Student: The target is an integron gene cassette protein from bacteria, and the sequence shown may be one domain of it. Gene cassettes are mobile DNA segments that integrons capture.
Target sequence: MHPPARYTLTEVEWDVMVAAMHTELIEIAKQRRIVTYSELALMLPVYIHPGSYTFTRLLSRVCGDAERAGEGLLCALVVSKATGIPGGGYFTGIAERGCVEDDPIDCWRADVERVFARWEGQ
The binder is a 70-residue minibinder.
Starting design: MSKLEELLELMEKAGDPRFKKYPEAIEIILSVYTDEELEELKENYKKYGMINAWIDMYFGKGEEEFEEEN

Here is the predicted structure of the unmutated complex.
Amino acid sequence: MHPPARYTLTEVEWDVMVAAMHTELIEIAKQRRIVTYSELALMLPVYIHPGSYTFTRLLSRVCGDAERAGEGLLCALVVSKATGIPGGGYFTGIAERGCVEDDPIDCWRADVERVFARWEGQ
Amino acid sequence: MSKLEELLELMEKAGDPRFKKYPEAIEIILSVYTDEELEELKENYKKYGMINAWIDMYFGKGEEEFEEEN
């Protein structure tokens, strides 16, 4: 006895979840908040486990789209409950973007401040 | 009343904050499921208080986040 067998969201489901996650992250940015992956997952229309490949793909898509749109790197606001910083996928992205700081945490902090500044007073 | 409508009504009567904020999104997402799947989702909703995409949890694991939440 197990749940419906689905490996991925349909395109329509995907688009809806992307839009909802984007909405939540913008609201979080305007409040100058940091949230955990689990907290974000509980805000969405349907629950997708934050440890899943689908959740990671959603967050990556929202974050990439936001960065390209000049909205800031919204995934900077989403952190592991245990560490208080983003997961390894975030820092792989920082390396690809050419972080020049000795400590990648300083690049992350700068990303957070840029997001907060982008949405200040909005 | 359809199985979809039964589940949506259950969420509404429960005062689900996700349904309050995203009622149309939830209806769109749930519309892709069969009646059998909707019945399973309804039973899971009664147990957990949320619509859980079981298949995604069953097949996917972001080890970093999953380990930190467990």
What does the site look like?

Tutor: It combines target helix residues, including Val12, Glu13, Val16, Ala20, Glu24 and Glu27, with two loop stretches, Pro4 to Thr10 and Leu44 to Ile48. So there are greasy patches, several acids and one prominent positive charge, Arg6. Every structure and every binding effect we discuss is a computer prediction, not a laboratory measurement. At each step we compare a variant with the current lead, the best design so far, which is replaced only by a variant predicted to bind better. The starting design is the lead for now.

Student: Take Y33W/G60P. Tyr33 is in a binder loop, and Gly60 is in another. Would this variant bind the target better or worse than the current lead?

Tutor: Much worse, by prediction, so the lead stays. Tyr33 packs against the target's Arg6, while Gly60 only grazes the target's Tyr53. With both substitutions, the model no longer settles on a placement for the binder, so there are no new contacts to read. Proline is stiffer than glycine and may disturb its loop, but the two changes can't be separated.

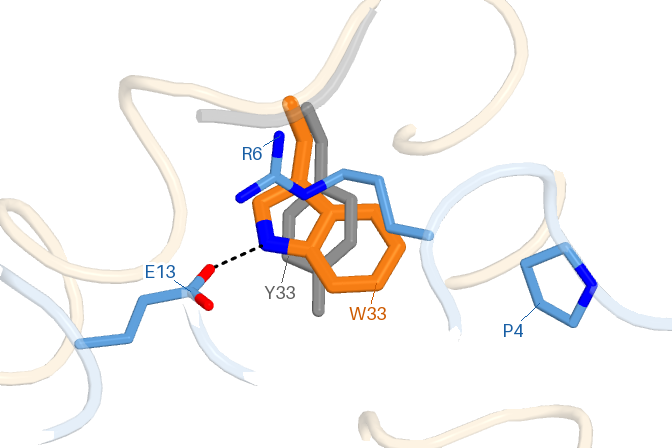
Close-up of Y33W, with the old side chain gray, the new one orange, and target residues Pro4, Arg6 and Glu13 blue. Throughout, dashed lines are the polar contacts of just the one model drawn; the description keeps to bonds found in a majority of the models.

Student: What's the verdict on V32W/W54L? Val32 is on the binder's third helix, and Trp54 is in a loop.

Tutor: Neutral: predicted binding is about the same, and the lead stays. Val32's backbone hydrogen-bonds to the target's Arg6, and its side chain packs on Glu13. Trp32 loses that hydrogen bond but packs on the target's Thr10 and Glu13. Leu54 gives up Trp54's packing on the target's Pro3, and the binder shifts. Losses and gains perhaps roughly cancel.

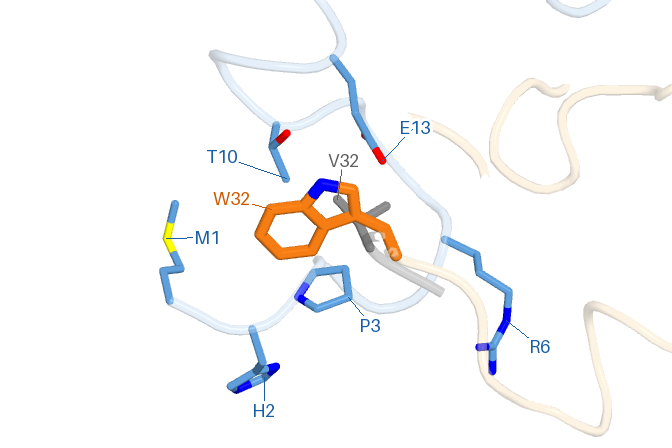
Close-up of V32W beside target residues including Pro3, Arg6, Thr10 and Glu13.

Student: Next is R18I/E64Q. Arg18 is on the second helix and Glu64 on the fifth. How would you classify the effect on binding: increased, decreased or unchanged?

Tutor: Decreased, the model predicts, so the lead is kept. Arg18's side chain hydrogen-bonds to the backbone of the target's Leu42 and packs on Leu44. Ile18 packs on the target's Met43 and Pro45 instead, but isoleucine can't make that hydrogen bond, which may be part of the cost. The binder also shifts, and its Ile28 and Val32 lose their packing on the target's Val16 and Glu13. Glu64 has little contact to lose.

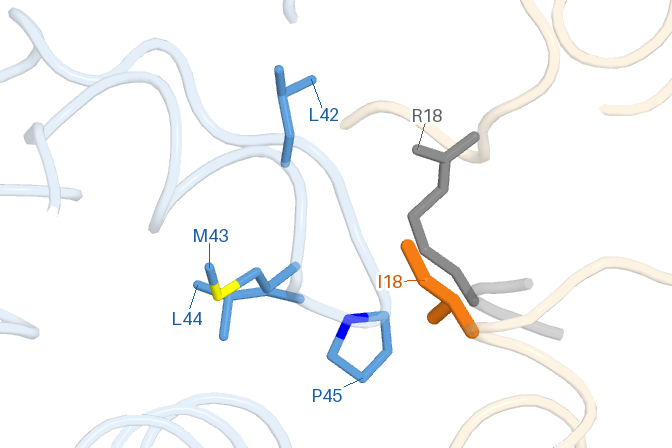
Close-up of R18I, with target residues Leu42, Met43, Leu44 and Pro45.

Student: Does V32R/F59L/E68M sacrifice binding strength? Phe59 is in a loop, and Glu68 is near the binder's end.

Tutor: Yes, a great deal of predicted strength, and the lead stays. No trustworthy pose emerges. Phe59 and Glu68 make only slight contact with the target's Tyr53 and Lys81, so Val32 is the more engaged position. Arginine there puts a positive charge near the target's Arg6, which may repel it, though the target's Glu13 is also close. The three substitutions remain entangled.

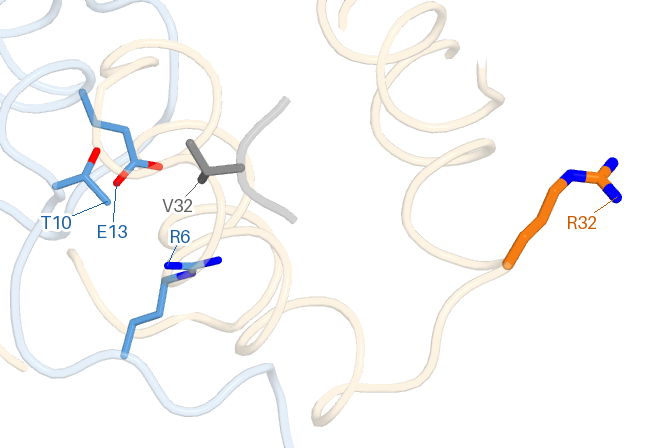
Close-up of V32R, laid onto the earlier design's pose, with target residues Arg6, Thr10 and Glu13.

Student: Summarise the binding consequence of K21R/E37L for me. Lys21 is on the second helix and Glu37 on the fourth.

Tutor: Strongly reduced binding, according to the prediction, so this pair is dropped. Lys21 forms salt bridges with the target's Glu24 and Glu27, and Glu37 forms one with the target's Arg6. The variant has no reliable pose. Arg21 keeps the positive charge, whereas Leu37 can't pair with Arg6, but the contacts don't show which change matters more.

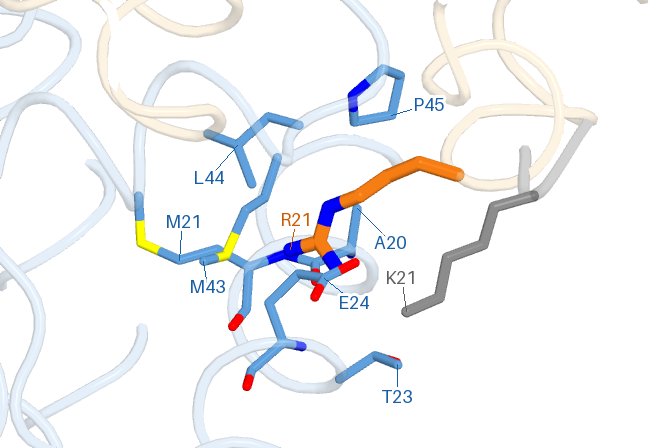
Close-up of K21R, laid onto the earlier design's pose, with target residues including Glu24, Met43 and Pro45.

Student: Verdict on R18W/I55W? That's Arg18 again, plus Ile55 in a loop.

Tutor: Detrimental, with a large predicted loss; the lead is unchanged. Arg18 has its hydrogen bond to the target's Leu42 backbone, and Ile55 packs on the target's Arg6. Once both are tryptophan, the modelled binder has no dependable position. Tryptophan is far bulkier than isoleucine, so crowding is a plausible reason.

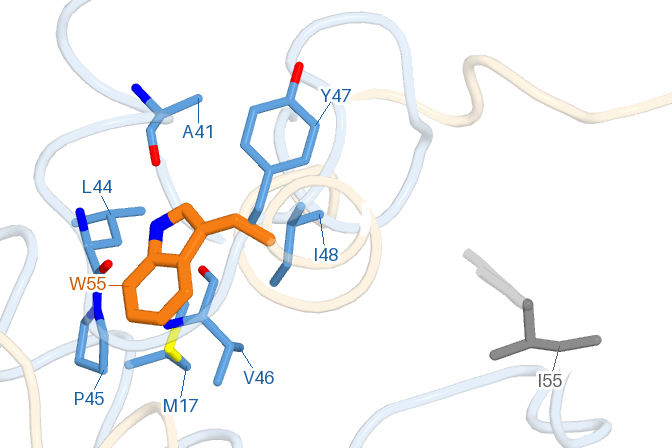
Close-up of I55W, laid onto the earlier design's pose, with target residues including Leu44, Val46 and Tyr47.

Student: Now R18I/M50A. Met50 is in a loop. Better or worse than the current lead?

Tutor: Far worse, by prediction, and the lead holds. Arg18's contacts with the target's Leu42 and Leu44 are at stake again, and Met50 packs on the target's Tyr47. The model can't place this variant with confidence. Alanine is much smaller than methionine, so lost packing on Tyr47 may contribute, alongside whatever R18I costs.

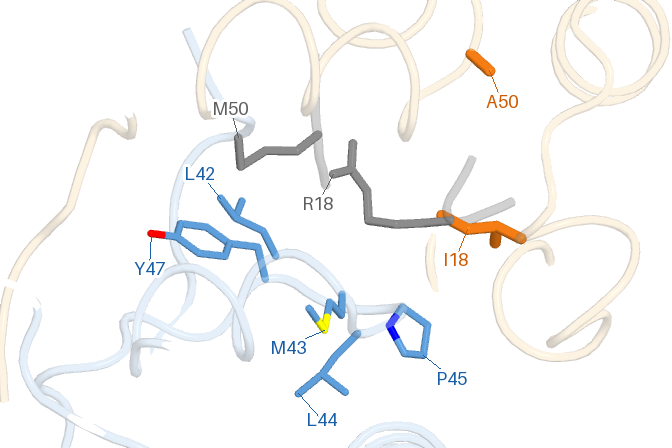
Close-up of R18I/M50A, with target residues Leu42, Met43, Leu44, Pro45 and Tyr47.

Student: And the verdict on A25V/E68K? Ala25 is on the third helix.

Tutor: Neutral: predicted binding hardly changes, and the lead stays. Ala25 packs on the target's Pro45, and the larger Val25 reaches both Val16 and Pro45. Meanwhile the binder shifts and its Ile28 loses its packing on Val16, so one contact may simply replace another. Position 68 has no steady target contact after the change.

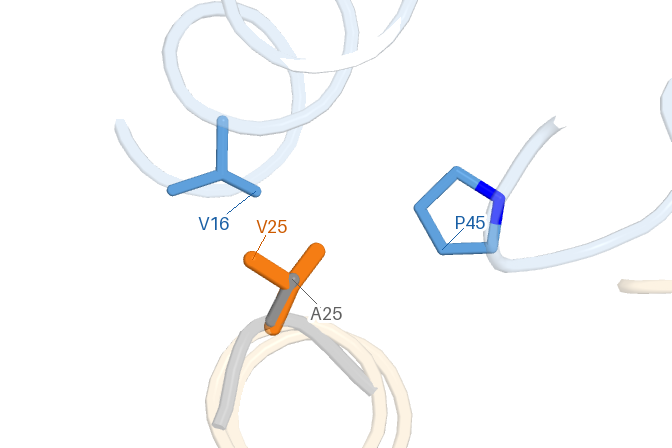
Close-up of A25V, with target residues Val16 and Pro45.

Student: How about Y22T/E63D? Tyr22 is in the loop before the third helix, and Glu63 is on the fifth. Increased, decreased or unchanged?

Tutor: Decreased, and heavily, in the model's view; the lead remains. Tyr22 packs on the target's Ala20, Glu24 and Pro45, and its side chain hydrogen-bonds to Glu24 and to Ala20's backbone. The variant's pose is too uncertain to interpret. Threonine has no aromatic ring to cover that surface. Glu63 has no steady contact to lose, which makes Tyr22 the likelier culprit, though not a proven one.

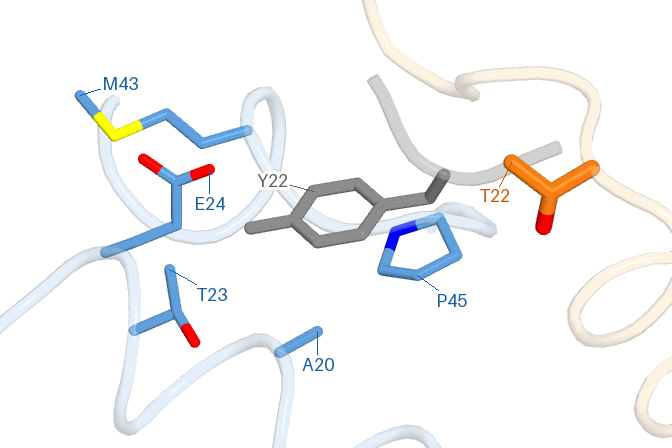
Close-up of Y22T, laid onto the earlier design's pose, with target residues Ala20, Thr23, Glu24, Met43 and Pro45.

Student: Does V32Q/E69D sacrifice binding strength? Glu69 is near the end of the fifth helix.

Tutor: No, predicted strength improves, and this variant becomes the current lead. Gln32 still packs on the target's Glu13, though the backbone hydrogen bond to Arg6 is gone. Glu69 merely brushes the target's Lys81, while Asp69 packs on and hydrogen-bonds to the target's Ser38. That new polar contact may help, but the binder also shifts, so neither substitution earns the credit alone.

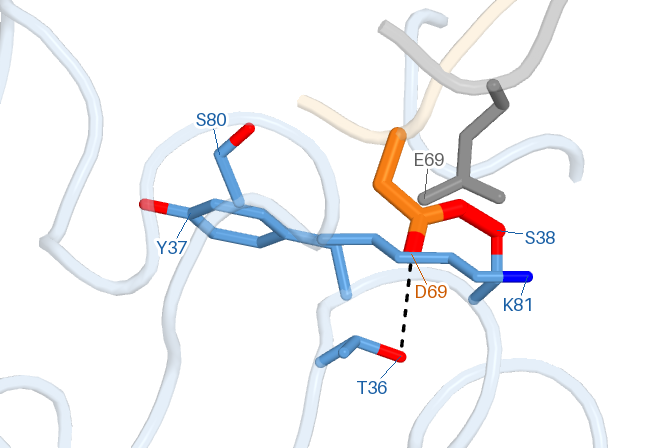
Close-up of E69D, with target residues Thr36, Tyr37, Ser38, Ser80 and Lys81.

Student: From that new lead, summarise the consequence of R18F/I51T. Ile51 is in a loop.

Tutor: Greatly reduced binding, as predicted, so the lead stays. Arg18 still hydrogen-bonds to the target's Leu42 backbone, which phenylalanine's side chain can't do. Ile51 packs on the target's Val46 and pairs backbone to backbone with Tyr47; threonine is more polar and suits Val46 less well. Either loss could matter, and the variant yields no firm pose to tell them apart.

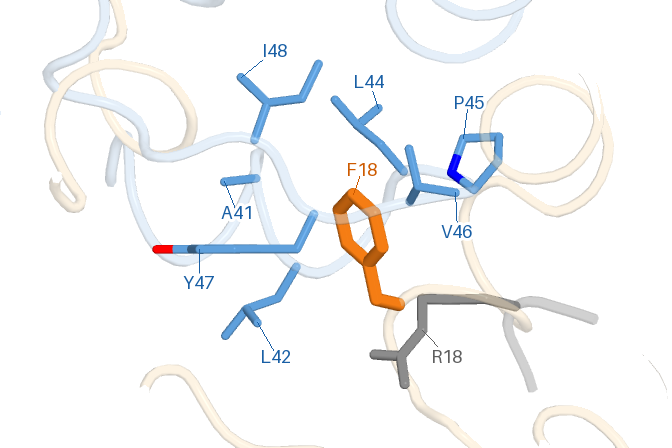
Close-up of R18F, laid onto the earlier design's pose, with target residues including Leu42, Leu44 and Val46.

Student: Verdict on A25Y/Y33M?

Tutor: Detrimental: predicted binding is worse, and the lead is kept. Tyr25 actually packs on more of the target than Ala25 does, reaching Val16, Ala19, Ala20 and Pro45. Met33, however, only skims Arg6 and Glu13, where Tyr33 packs on Arg6. Losing that aromatic contact may outweigh the extra packing, although Tyr25's bulk could also carry a cost.

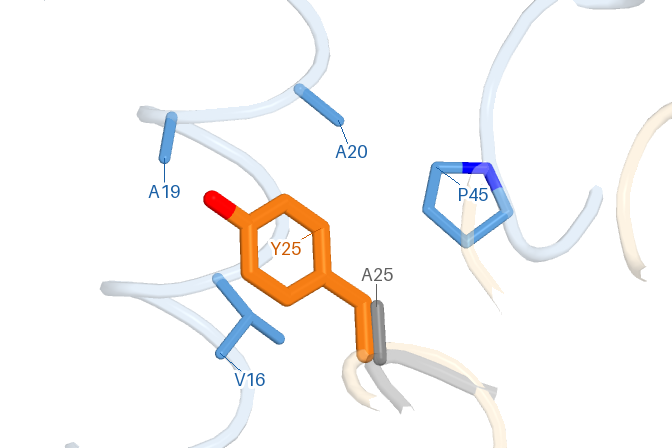
Close-up of A25Y, with target residues Val16, Ala19, Ala20 and Pro45.

Student: Then Y22I/Y33F/I55V. Would it bind better or worse than the current lead?

Tutor: Much worse, the model expects, so nothing is carried forward. Tyr22 has its packing and hydrogen bonds around the target's Ala20 and Glu24, Tyr33 packs on Arg6, and Ile55 now packs on Tyr7, Thr8, Leu9 and Thr54. The variant has no well-defined pose. Isoleucine and phenylalanine both lack tyrosine's hydroxyl, so lost polar contact at Tyr22 is a reasonable suspicion, but three changes at once leave it open.

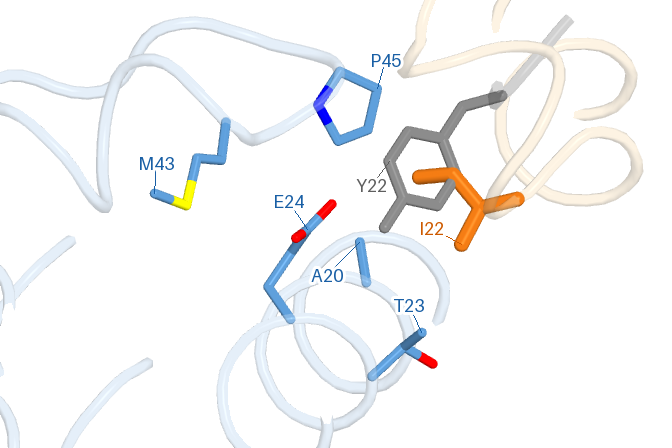
Close-up of Y22I, with target residues Ala20, Thr23, Glu24, Met43 and Pro45.

Student: What's the verdict on I26A/F66L? Ile26 is on the third helix and Phe66 on the fifth.

Tutor: Unfavourable, with far weaker predicted binding; the lead stays. Ile26 packs on the target's Pro45, and Phe66 packs on the target's His49. Both replacements are smaller, so reduced greasy contact may be the problem. Without a credible pose, their shares can't be divided.

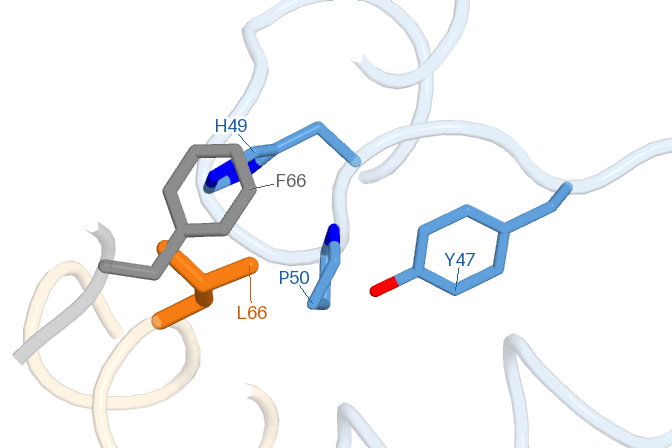
Close-up of F66L, with target residues Tyr47, His49 and Pro50.

Student: Classify E37R/W54S for me. It reverses the charge at 37 and shrinks the side chain at 54.

Tutor: Increased: binding is predicted to improve, and this becomes the current lead. The contacts don't readily explain it. Glu37's salt bridge with the target's Arg6 disappears, and Arg37 has no steady target contact. Trp54's packing on Pro3 and Pro4 shrinks to a light touch on Tyr7 by Ser54. As the binder shifts, Gln32 gains a hydrogen bond to the target's Thr10, yet Tyr33 loses its packing on Arg6 and Asp69 its bond to Ser38.

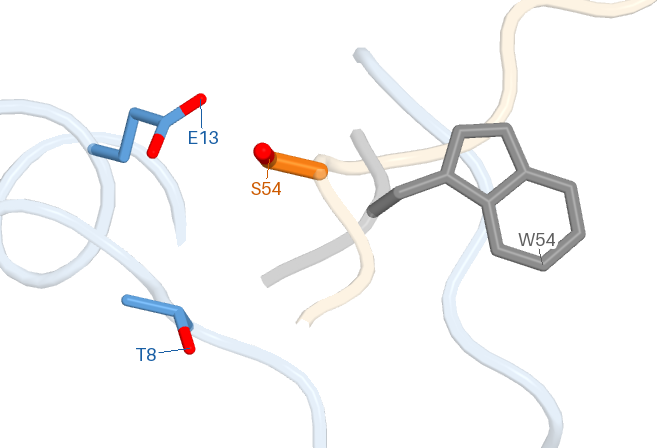
Close-up of W54S, with the old binder laid onto the new pose and target residues Thr8 and Glu13.

Student: Does K21L/I55L/E63Q sacrifice binding strength?

Tutor: Yes, a large amount of it, by prediction, so the lead stays. This time there are contacts to read. Lys21's salt bridges with the target's Glu24 and Glu27 vanish, since leucine is uncharged, and Leu21 barely meets Glu24. Glu63 gives up a salt bridge with Arg6, and Gln63 packs on Tyr47 instead. Leu55 loses Ile55's light contact with Arg6 and Tyr7. The lost charge pairs are a likely reason, though not traceable to one substitution.

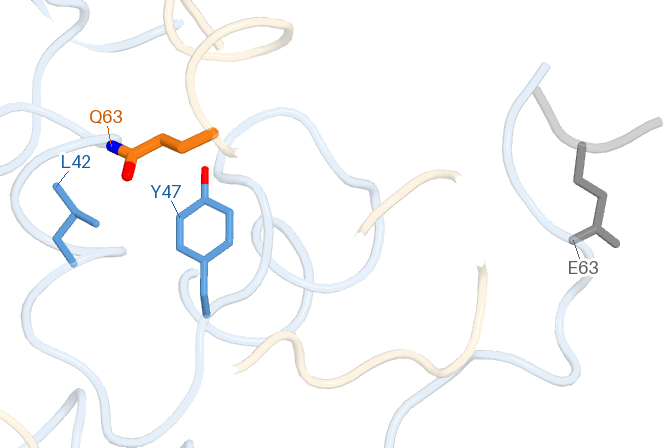
Close-up of E63Q, with the old binder laid onto the new pose and target residues Leu42 and Tyr47.

Student: Summarise the consequence of I28L/N52P. Ile28 is on the third helix and Asn52 in a loop.

Tutor: Enhanced binding, the model predicts, and the variant becomes the current lead. Ile28 only grazes the target's Val12 and Val16, whereas Leu28 packs on Val12. Pro52, like Asn52, makes only light contact. The binder shifts, and Ser54 now hydrogen-bonds to the target's Glu13 through both its backbone and its side chain. Those bonds may help, but which substitution brings them about is unclear.

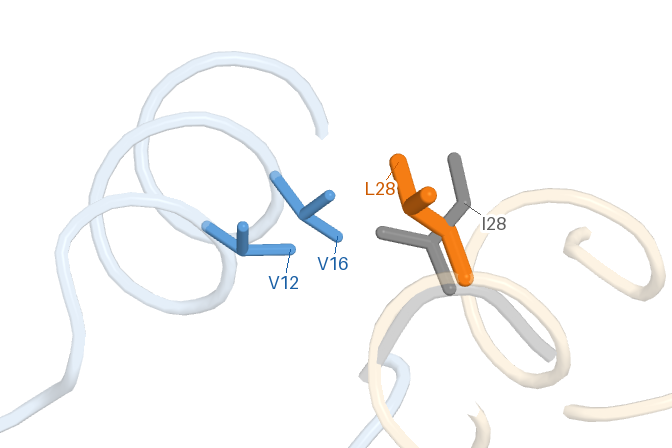
Close-up of I28L, with target residues Val12 and Val16.

Student: Verdict on L4K/A25G/E65K? Leu4 is on the first helix and Glu65 on the fifth.

Tutor: Beneficial, by prediction, and it takes over as the current lead. The contacts say little about why. Neither position 4 nor position 65 has a steady target contact before or after. Ala25 packs on the target's Val16, while Gly25 barely meets it. The binder shifts slightly in its contacts, with Ala53 now packing on the target's Val46, but no single substitution can claim the gain.

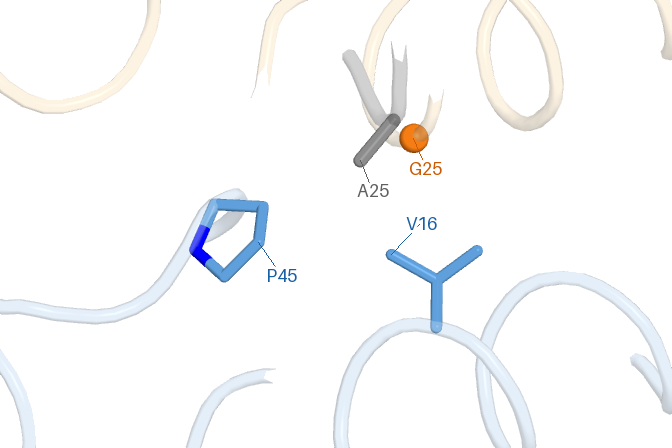
Close-up of A25G, with target residues Val16 and Pro45.

Student: And I29F/M57K/Y58V? Ile29 is on the third helix; the other two are in a loop. Better or worse than the current lead?

Tutor: Worse, according to the prediction, so the lead stands. Phe29 packs on Leu9, Glu13, Val16, Met17 and Val46 of the target, more than Ile29 does. But Val58 loses Tyr58's packing on the target's Pro4, Lys57 has no steady contact, and Lys21 no longer packs on Glu24. Phenylalanine's extra size may push the binder out of its preferred position, though the company it keeps blurs the cause.

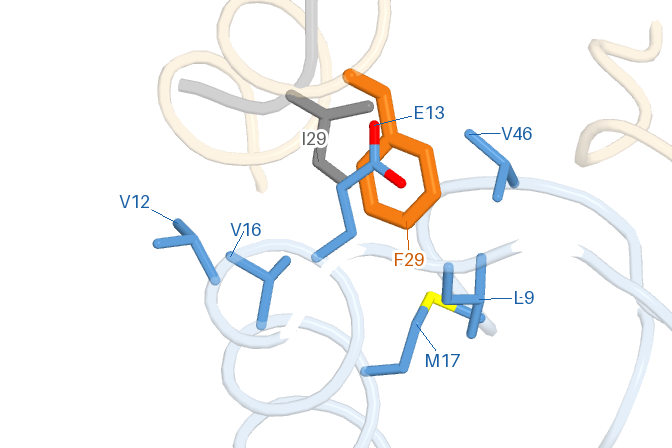
Close-up of I29F, with target residues including Leu9, Glu13, Val16 and Val46.

Student: So which design ends up best overall?

Tutor: The lead that came from L4K/A25G/E65K. It is predicted to bind far better than the starting design, with a confident modelled interface. Besides that trio, it carries V32Q/E69D, E37R/W54S and I28L/N52P.
Final design: MSKKEELLELMEKAGDPRFKKYPEGIELILSQYTDERLEELKENYKKYGMIPASIDMYFGKGEEKFEEDN

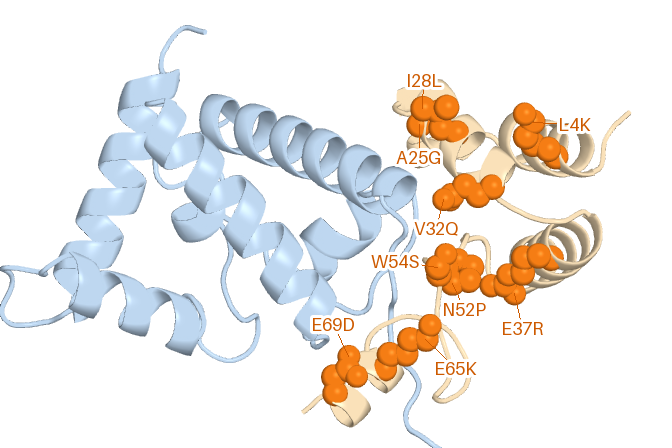
The whole final complex, with the target pale blue, the binder pale orange, and the side chains that differ from the start shown as orange spheres.

Student: What, then, does this target want from a binder?

Tutor: The predictions favor a positive charge facing the target's Glu24 and Glu27. Lys21 fills that role, and both replacements fare badly, even arginine, though always in company. Beside it, they favor tyrosine at 22, which combines ring packing with hydrogen bonds. Arg18 is also best kept: isoleucine, tryptophan and phenylalanine all accompany losses there.

Along the third helix, medium-sized greasy residues suit the target's Val12, Val16, Val46 and Pro45: Ile26, Leu28 and Ile29. Position 25 tolerates small residues, while tyrosine coincides with a loss. Position 32 seems to suit a polar, uncharged glutamine, which ends up bonded to the target's Thr10; tryptophan is neutral there and arginine sits in a failing combination.

In the loops, the predictions favor keeping Tyr33, which finally hydrogen-bonds to the target's Glu13, along with Met50, Ile51 and Ile55 near the target's Tyr7, Val46 and Tyr47. A small serine at 54 also works well, bonding to Glu13.

What should be avoided is trimming those greasy contacts, removing Lys21's charge, or adding bulk just to gain contact, since Tyr25 and Phe29 both touch more of the target in variants predicted to be worse. Nor is every salt bridge essential: the one from Glu37 disappears in a step that improves. Because the substitutions always arrive in groups, these are leanings to test one at a time, and whether any of these designs really binds is still unknown.